The target is a DUF982 domain-containing protein from Phyllobacteriaceae, with this sequence: MNPEAFSSPLFVKRAAYVVQEIAGLADAIDFLNDWPEDRRDMIHEAALRACYDAYDGRKPVSVARNAFFGFAKRVAILEDATSAMQWLAACKSGSGKVQL

The binder is a 123-residue nanobody (VHH), which starts from this sequence: QVQLQESGGGLVQPGGSLRLSCAASGFTLRYDIMSWVRQAPGEGREWVSDIQPLNGRTFYADSVKGRFTIARDNVKNTLYLLMDSLKSDDTAVYYCARKRSIRSRGLEGLDHWGQGTQVTVSS

Modelled complex:
């Protein structure tokens, strides 16, 4: 079992028709590090802090997943997991982007 | 615009100490992985140290471990490299840079470099 993996992946919109799988802490941290500087707020910071705390072993991975979920929901990028999982299963993609 | 400006270099004798500074503008150091990198004359670049955002966990190349300390002042938005017990091998231009991925190793994923600051260790 990957100790950095989420209990289930989250899927976020990267752009129109581009969905990205967030399967664990490294994916979440990299996504949050790429977030626009002028849109980083307390919700972004809370998610980033939780992910780093879990990455360092100071908090459960589930806490980081919940924080990232809250961020993704707040900024309205959360994508339907069923649709994204069907696409990923068909393509055999890991933590990659699915482009239509 | 993201900008990084290094300072604090100079000429120092072996065994001496220096503190390098890296003033950041256009982004908040608090949220990014920050790195020190150096380049000796006629050599390739060598990774020196990283500091993680928020928790402040630090990492060092074996060549500097125990002698150098990376630090961050979030109020001044400034990165530091405290160098002790300097050796001639430490002579280089020192750059700060931002690391964009937690998965990156060494020099990978570094963006936005300063002009560098020269450190010269000579007897």
């Amino acid at each position: 079992m990957n100790p950095e993996a989420f209990s289930s992946p989250l899927f976020v919109k990267r752009a129109a028709y581009v969905v990205q799988e967030i399967a664990g802490l490294a994916d979440a941290i990299d996504f949050l590090n790429d977030w626009p500087e002028d849109r980083r707020d307390m919700i972004h910071e809370a998610a980033l802090r939780a992910c780093y705390d879990a990455y360092d072993g100071r908090k459960p991975v589930s806490v980081a997943r919940n924080a990232f979920f809250g961020f993704a929901k707040r900024v309205a990028i959360l994508e339907d997991a069923t649709s994204a999982m069907q696409w990923l299963a068909a393509c055999k993609s890991g933590s990659g982007k699915v482009q239509l | 615009q993201v900008q990084l400006q290094e300072s604090g270099g100079g000429l120092v004798q072996p065994g001496g100490s220096l503190r390098l500074s890296c003033a950041a503008s256009g982004f908040t150091l608090r949220y990014d992985i920050m790195s020190w990198v150096r380049q000796a004359p006629g050599e390739g670049r060598e990774w020196v140290s990283d500091i993680q955002p928020l928790n402040g966990r630090t990492f060092y190349a074996d060549s500097v471990k125990g002698r150098f300390t990376i630090a961050r002042d979030n109020v001044k938005n400034t990165l530091y490299l405290l160098m002790d017990s300097l050796k001639s091998d430490d002579t280089a231009v020192y750059y700060c840079a931002r690391k964009r991925s937690i998965r990156s190793r060494g020099l990978e994923g570094l963006d936005h470099w300063g002009q560098g600051t020269q450190v010269t260790v000579s007897s």

The site on the target is largely helical and rich in acidic side chains, including Asp27, Asp30, Glu45 and Asp56. Its helices also present Asn33, Arg49 and the nonpolar surfaces of Ala26, Ile29, Leu48, Tyr52 and Tyr55, while loops contribute Glu37, Arg40 and Arg58. Residues are numbered sequentially along each chain, with no antibody scheme. However plausible they appear, all structures and binding effects described here are computed, not measured. Each mutant is made from, and compared with, the working design, meaning the best design so far.

The mutant combining Arg30→Trp, Ser101→His and Arg103→Trp is predicted to be a far worse binder than the starting design. Originally, binder Arg30 forms a salt bridge with target Glu45, binder Ser101 hydrogen-bonds to target Asp30, and binder Arg103 pairs with target Asp27 and Asp30. The mutant cannot be placed reliably on the target. Removing positive charges that face an acidic surface is a likely cause, although the changes cannot be judged separately.

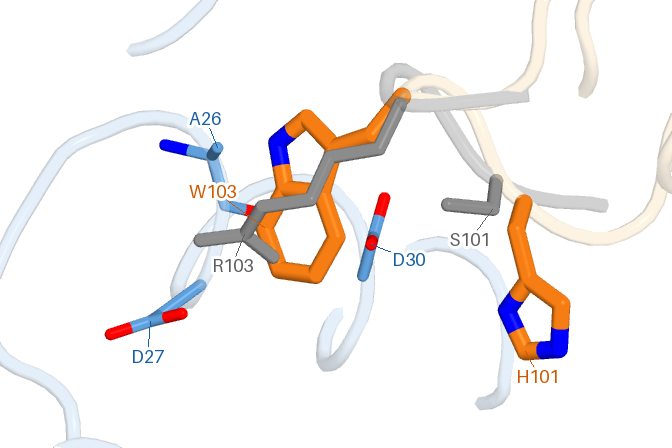
Arg103→Trp and Ser101→His are overlaid on the earlier design's pose near target Ala26, Asp27 and Asp30, with old side chains gray, new ones orange and target residues blue. The close-ups each come from a single predicted structure, whose polar contacts are dashed; a bond that most other predictions lack is treated as absent in the text.

Carrying Arg100→His, Ser101→His and Arg103→Lys, the nanobody is expected to bind about as well as the starting design, which is retained. In CDR3, His100 keeps a hydrogen bond to the backbone of target Asn33, and His101 rests against target Asp30 while bonding to Asp34. Binder Lys103 preserves the salt bridge to target Asp27, though not to Asp30. The loop seems to tolerate changes that conserve polar contacts and the charge at 103.

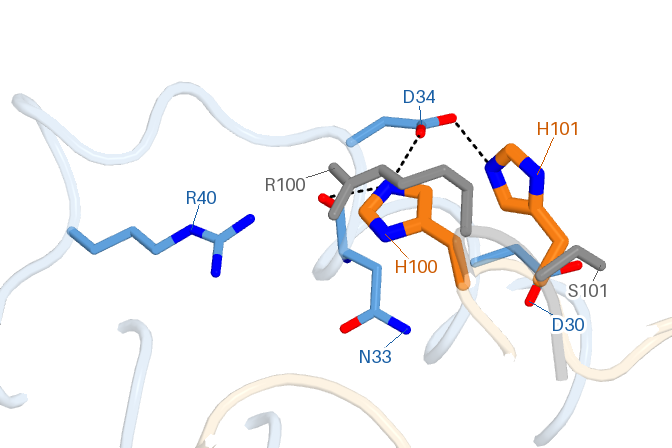
Arg100→His and Ser101→His are shown with target Asp30, Asn33, Asp34 and Arg40.

Relative to the working design, Leu54→Arg is predicted to disfavor complex formation strongly. This CDR2 leucine lies against target Glu45, Leu48 and Arg49, and its replacement leaves no dependable model of the complex. The patch probably suits a hydrophobic group better than a charge that must shed water beside the target's own Arg49.

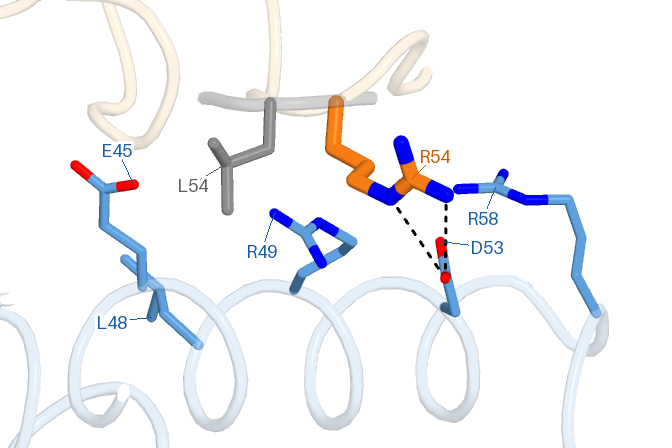
Leu54→Arg is shown with target Glu45, Leu48 and Arg49.

Incorporating Tyr31→Lys is expected to reduce affinity. The CDR1 tyrosine hydrogen-bonds to target Glu45 and lies against both Glu45 and Leu48. Lysine could in principle pair with the glutamate, but the mutant's position is too uncertain to show this, and charge alone apparently does not replace the ring's contacts.

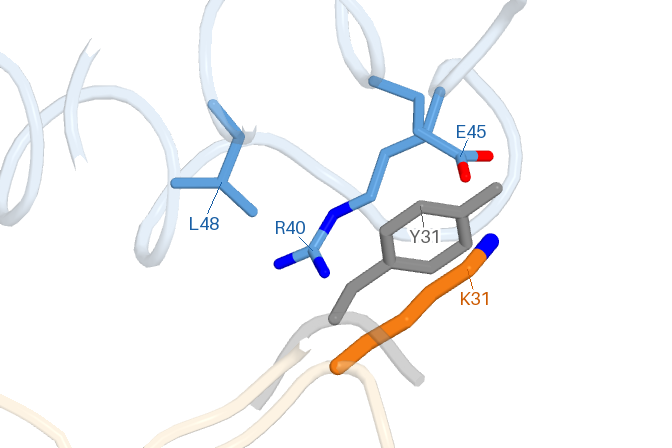
Tyr31→Lys appears beside target Arg40, Glu45 and Leu48.

The mutant with Tyr31→Lys, Arg57→Lys and Ile102→Ser looks, in the model, like a far worse binder than the working design. Binder Arg57 normally pairs with target Asp56, and binder Ile102 nestles among target Ala26, Ile29, Tyr52 and Tyr55. No trustworthy complex emerges. The penalty exceeds that of Tyr31→Lys alone, plausibly because a small polar serine cannot cover the hydrophobic patch, though the change at 57 may contribute.

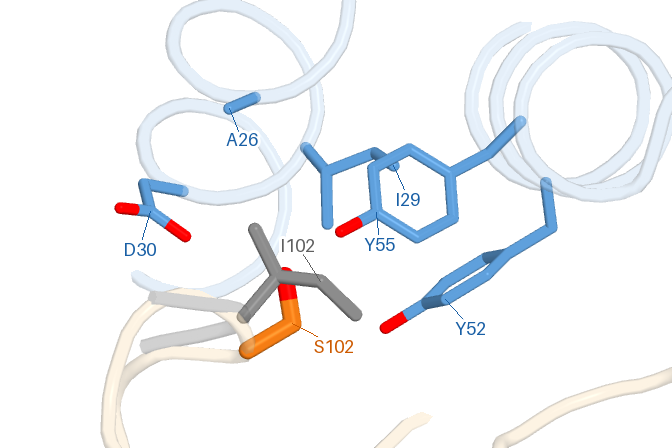
Ile102→Ser is overlaid on the earlier pose among target Ala26, Ile29, Tyr52 and Tyr55.

Carrying Tyr31→Asn, the nanobody is predicted to bind more weakly than the working design. Its new contacts cannot be assigned, but asparagine may be too short to reproduce those of tyrosine with target Glu45 and Leu48. As with lysine, removing the ring appears costly when nothing else changes.

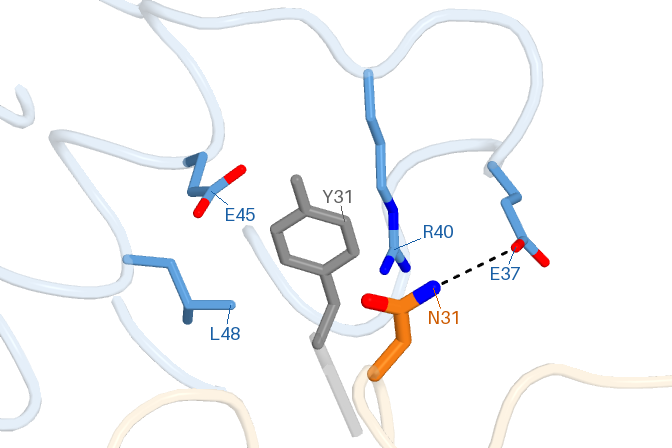
Tyr31→Asn is shown with target Glu37, Arg40, Glu45 and Leu48.

Relative to the working design, Ser101→Gly disfavors complex formation in the prediction. Glycine lacks the hydroxyl through which this serine bonds to target Asp30, and the binding geometry becomes uncertain. The lost bond, a more flexible CDR3, or both could be responsible.

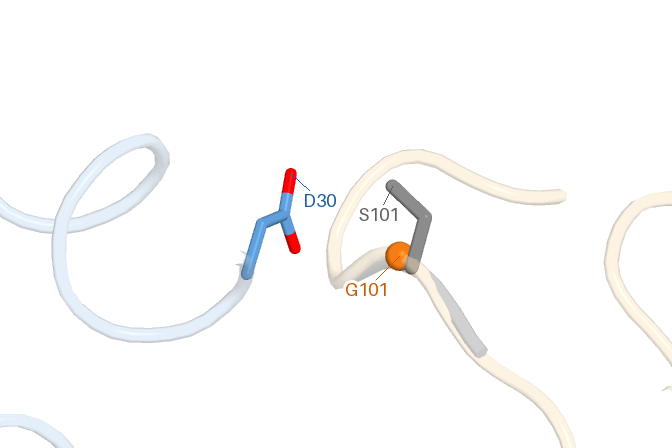
Ser101→Gly appears opposite target Asp30.

Incorporating Leu54→Phe is predicted to boost affinity, and this mutant becomes the working design. Where leucine contacts target Glu45, Leu48 and Arg49, phenylalanine contacts Leu48, Arg49 and Tyr52. The larger ring keeps the position hydrophobic while reaching an aromatic neighbor, which probably lets it cover the helix more effectively.

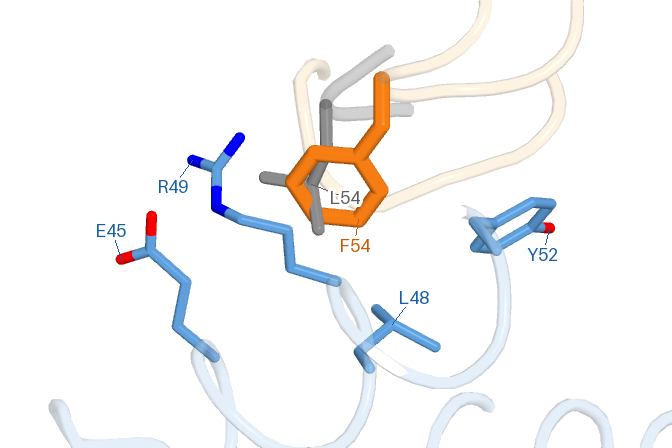
Leu54→Phe is shown with target Glu45, Leu48, Arg49 and Tyr52.

The Asp32→Tyr mutant is modelled as a worse binder than the working design, which now carries Phe54. The binder's aspartate only grazes target Asn33 and Arg40, whereas tyrosine hydrogen-bonds to target Glu37 and Arg40. A close approach between binder Arg100 and the like-charged target Arg40 also disappears. These apparently favorable contacts do not explain the result.

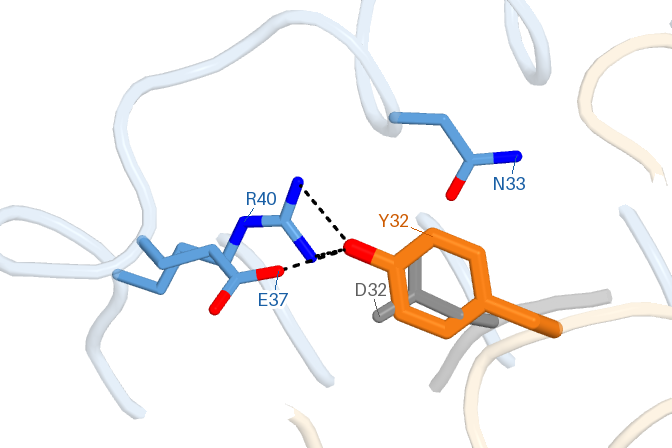
Asp32→Tyr appears with target Asn33, Glu37 and Arg40.

Carrying Arg103→Ile, the nanobody is expected to bind far more weakly than the working design. The arginine rests on target Ala26 and forms salt bridges with target Asp27 and Asp30. The mutant has no reliable placement, but isoleucine could supply only the nonpolar contact, which points to charge pairing as the important contribution.

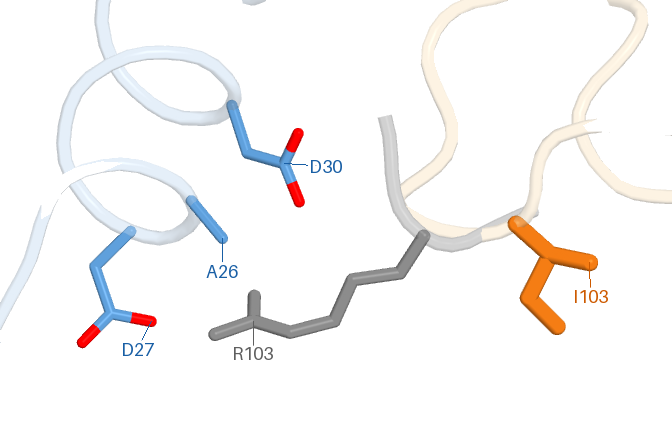
Arg103→Ile is overlaid on the earlier pose near target Ala26, Asp27 and Asp30.

Relative to the working design, Arg57→Gln, Ser101→Phe and Ile102→Val together are predicted to disfavor complex formation. Binder Gln57 scarcely reaches target Asp56, the arginine's salt-bridge partner. Binder Phe101 leans on target Asp30 without the serine's hydrogen bond, and the shorter Val102 no longer reaches target Tyr52. Binder Arg103 also loses its bridge to target Asp30. These losses seem collectively to outweigh a new salt bridge between binder Arg100 and target Asp34.

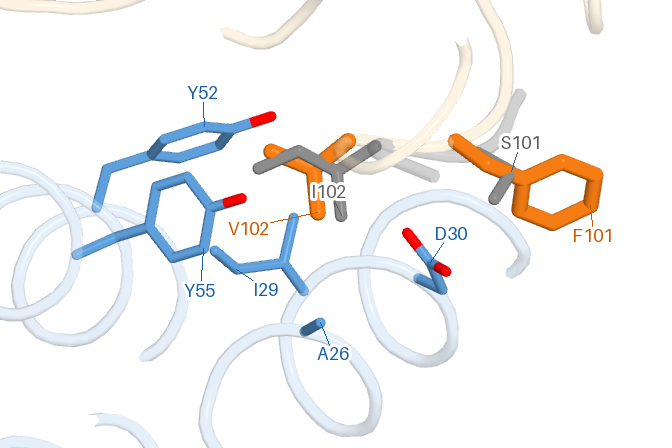
Ile102→Val and Ser101→Phe are shown with target Ala26, Ile29, Asp30, Tyr52 and Tyr55.

Incorporating Gln52→Trp, Phe54→Gln and Ser101→Lys sharply reduces predicted affinity. In the working design, binder Gln52 and Phe54 both contact target Tyr52, and binder Ser101 bonds to target Asp30. With the mutant complex unresolved, the loss of a hydrophobic group at 54 is a reasonable suspect, but neither accompanying change can be excluded.

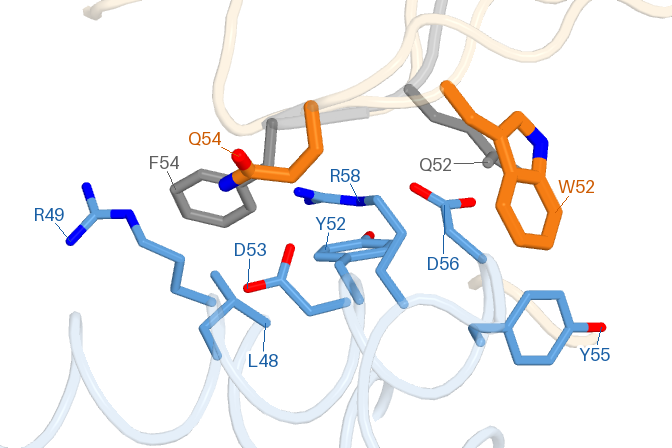
Phe54→Gln and Gln52→Trp appear with target Leu48, Arg49, Tyr52 and their neighbors.

The mutant with Tyr31→Asn, Pro53→Arg and Arg100→Tyr is computed to be a far worse binder than the working design. The replaced residues contact, respectively, target Glu45 and Leu48, target Tyr52, and the backbone of target Asn33. Their substitutes cannot be located with confidence. Tyr31→Asn alone is less damaging in the starting design, so the other changes probably add to the cost.

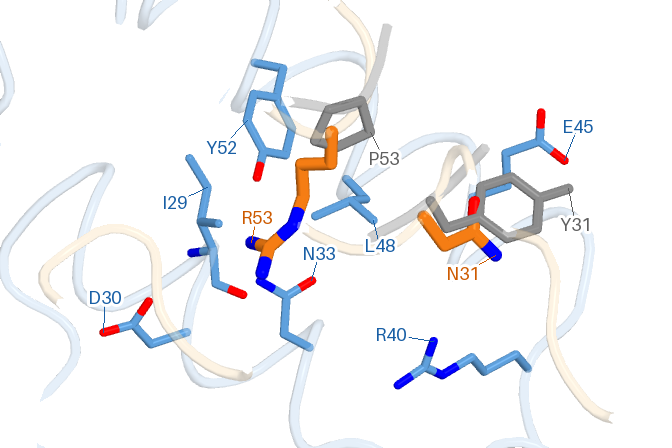
Tyr31→Asn and Pro53→Arg are overlaid on the earlier pose near target Asn33, Glu45, Leu48 and Tyr52.

Carrying Arg103→Leu, the nanobody is predicted to be a much weaker binder than the working design. Leucine cannot pair with target Asp27 or Asp30, and no convincing complex is obtained. The agreement with isoleucine, set against the tolerated mutant containing lysine, suggests that binder position 103 needs a positive charge.

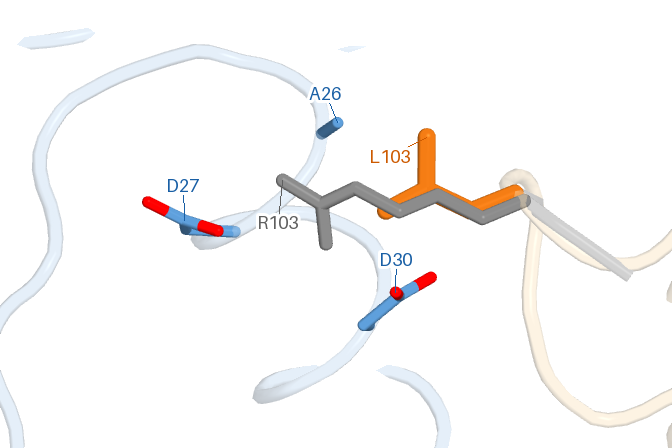
Arg103→Leu is shown with target Ala26, Asp27 and Asp30.

Relative to the working design, Phe54→Pro is expected to disfavor complex formation. Proline gives up the ring's packing against target Leu48, Arg49 and Tyr52, and merely brushes Tyr52 and Arg58. Binder Gln52 also loses its contact with target Tyr52. Nonpolar character thus seems insufficient without reach, and proline may also constrain the loop.

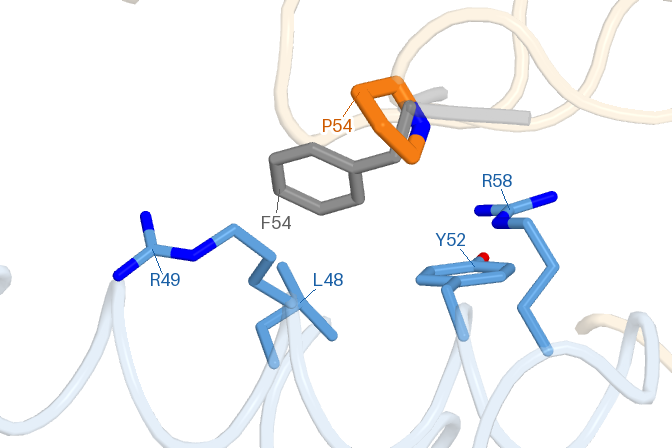
Phe54→Pro appears with target Leu48, Arg49, Tyr52 and Arg58.

Incorporating Phe54→Asp is predicted to reduce affinity greatly. Although target Arg49 might offer aspartate a partner, the mutant finds no well-defined binding arrangement. Charges of both signs fare badly here, supporting the inference that target Leu48, Arg49 and Tyr52 serve mainly as a surface for hydrophobic packing.

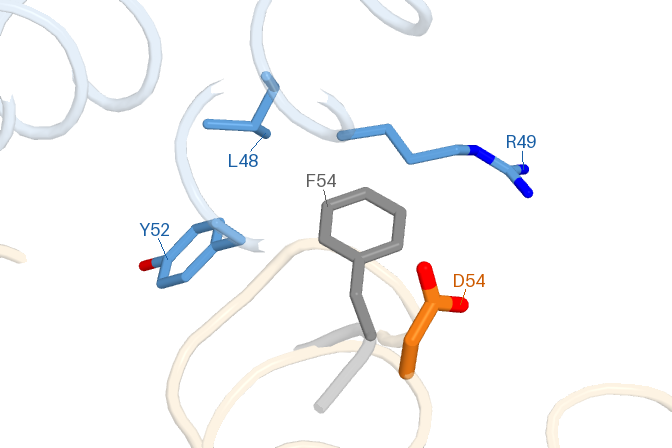
Phe54→Asp is shown with target Leu48, Arg49 and Tyr52.

The mutant with Tyr31→Ser, Pro53→Gly and Asn55→Glu looks, in the model, like a far better binder than the working design, and all three changes are carried forward with Phe54. Binder Ser31 makes a backbone hydrogen bond to target Tyr52 in place of the tyrosine's contacts with target Glu45 and Leu48. Binder Gly53 only skims target Tyr52, against which proline lay, and binder Gln52 loses its packing there too. Binder Glu55 exchanges a hydrogen bond and packing with target Asp56 for packing against the oppositely charged target Arg58, although no salt bridge is seen.

Smaller residues at 31 and 53 may let CDR1 and CDR2 settle differently around the helix, which could explain why the tyrosine is dispensable here despite the results with lysine and asparagine. No mutant isolates any of these changes, so the gain belongs to the combination.

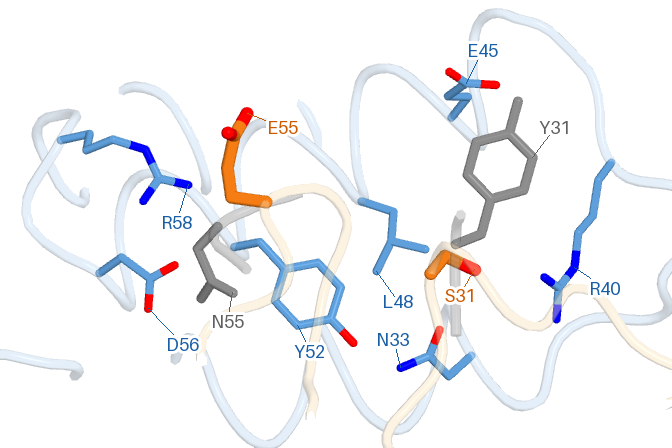
Tyr31→Ser and Asn55→Glu are shown with target Glu45, Leu48, Tyr52, Asp56 and Arg58.

Carrying Gly26→Leu, the nanobody is predicted to bind much like the new working design, and the change is not kept. Either residue at this CDR1 position makes only marginal contact with target Glu37, so the added hydrophobic group presumably has little to bury against.

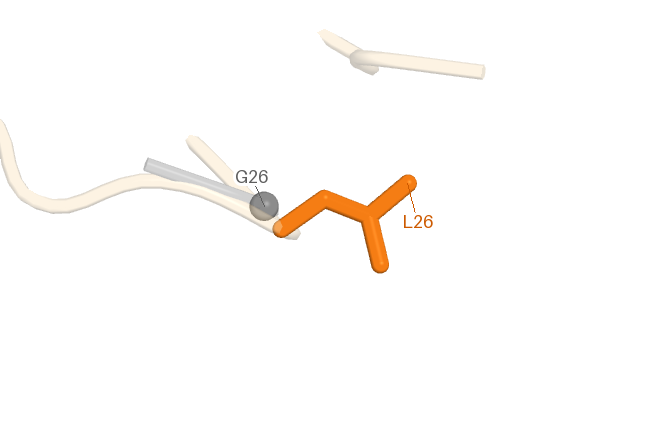
Gly26→Leu is shown with no target residue near enough to be drawn.

Relative to the working design, Thr28→Asn is expected to leave complex formation essentially unaffected, and threonine is retained. Both residues hydrogen-bond to target Glu37 through backbone and side chain, so one small polar group appears able to stand in for the other.

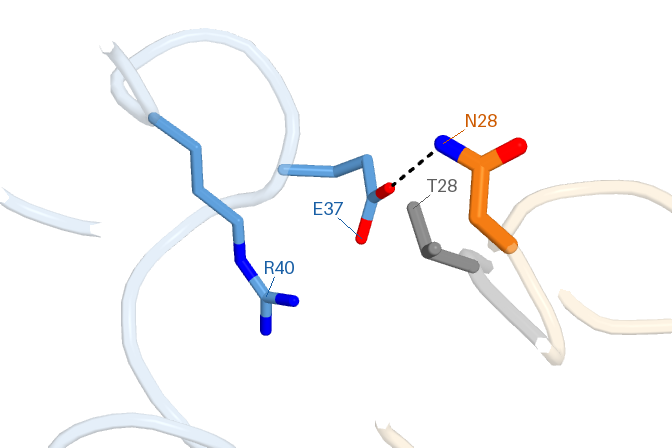
Thr28→Asn appears beside target Glu37 and Arg40.

The best design overall therefore carries Tyr31→Ser, Pro53→Gly, Leu54→Phe and Asn55→Glu. It is predicted to bind far better than the starting design, with moderate confidence in the modelled interface, and has this sequence: QVQLQESGGGLVQPGGSLRLSCAASGFTLRSDIMSWVRQAPGEGREWVSDIQGFEGRTFYADSVKGRFTIARDNVKNTLYLLMDSLKSDDTAVYYCARKRSIRSRGLEGLDHWGQGTQVTVSS

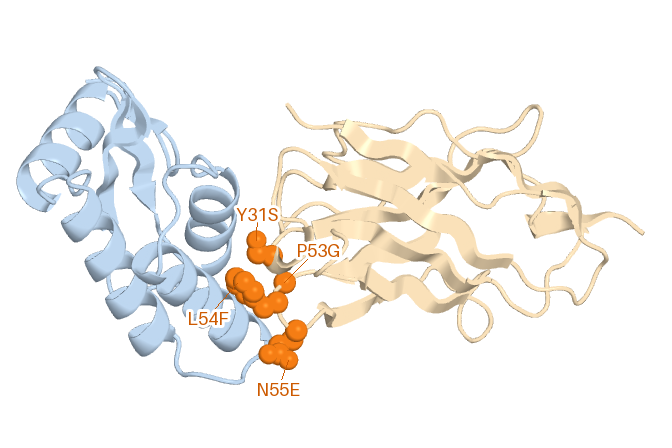
The whole final complex is shown with the target pale blue, the binder pale orange and the side chains that differ from the start as orange spheres.

The predictions favor a binder that covers two hydrophobic patches and meets the surrounding acidic groups with polar or positive partners. Binder position 54 prefers a large hydrophobic side chain, with phenylalanine the best of those tried, against target Leu48, Arg49 and Tyr52. Binder Ile102 covers target Ala26, Ile29, Tyr52 and Tyr55, although it is never varied alone. Beside it, the predictions favor a positive residue at 103 for target Asp27 and a hydrogen-bonding residue at 101 near target Asp30. Binder Arg30 and Arg57 pair with target Glu45 and Asp56, though their separate worth is untested, and threonine or asparagine at 28 serves target Glu37. Binder Ser31, Gly53 and Glu55 are favored as a set.

The changes to avoid in the binder, on the same predictions, are a charge or proline at 54, a hydrophobic residue at 103, glycine at 101, tyrosine at 32, and lysine or asparagine alone at 31. Added hydrogen bonds do not guarantee a predicted gain, and extra bulk at the edge of the interface, as at 26, appears to offer little.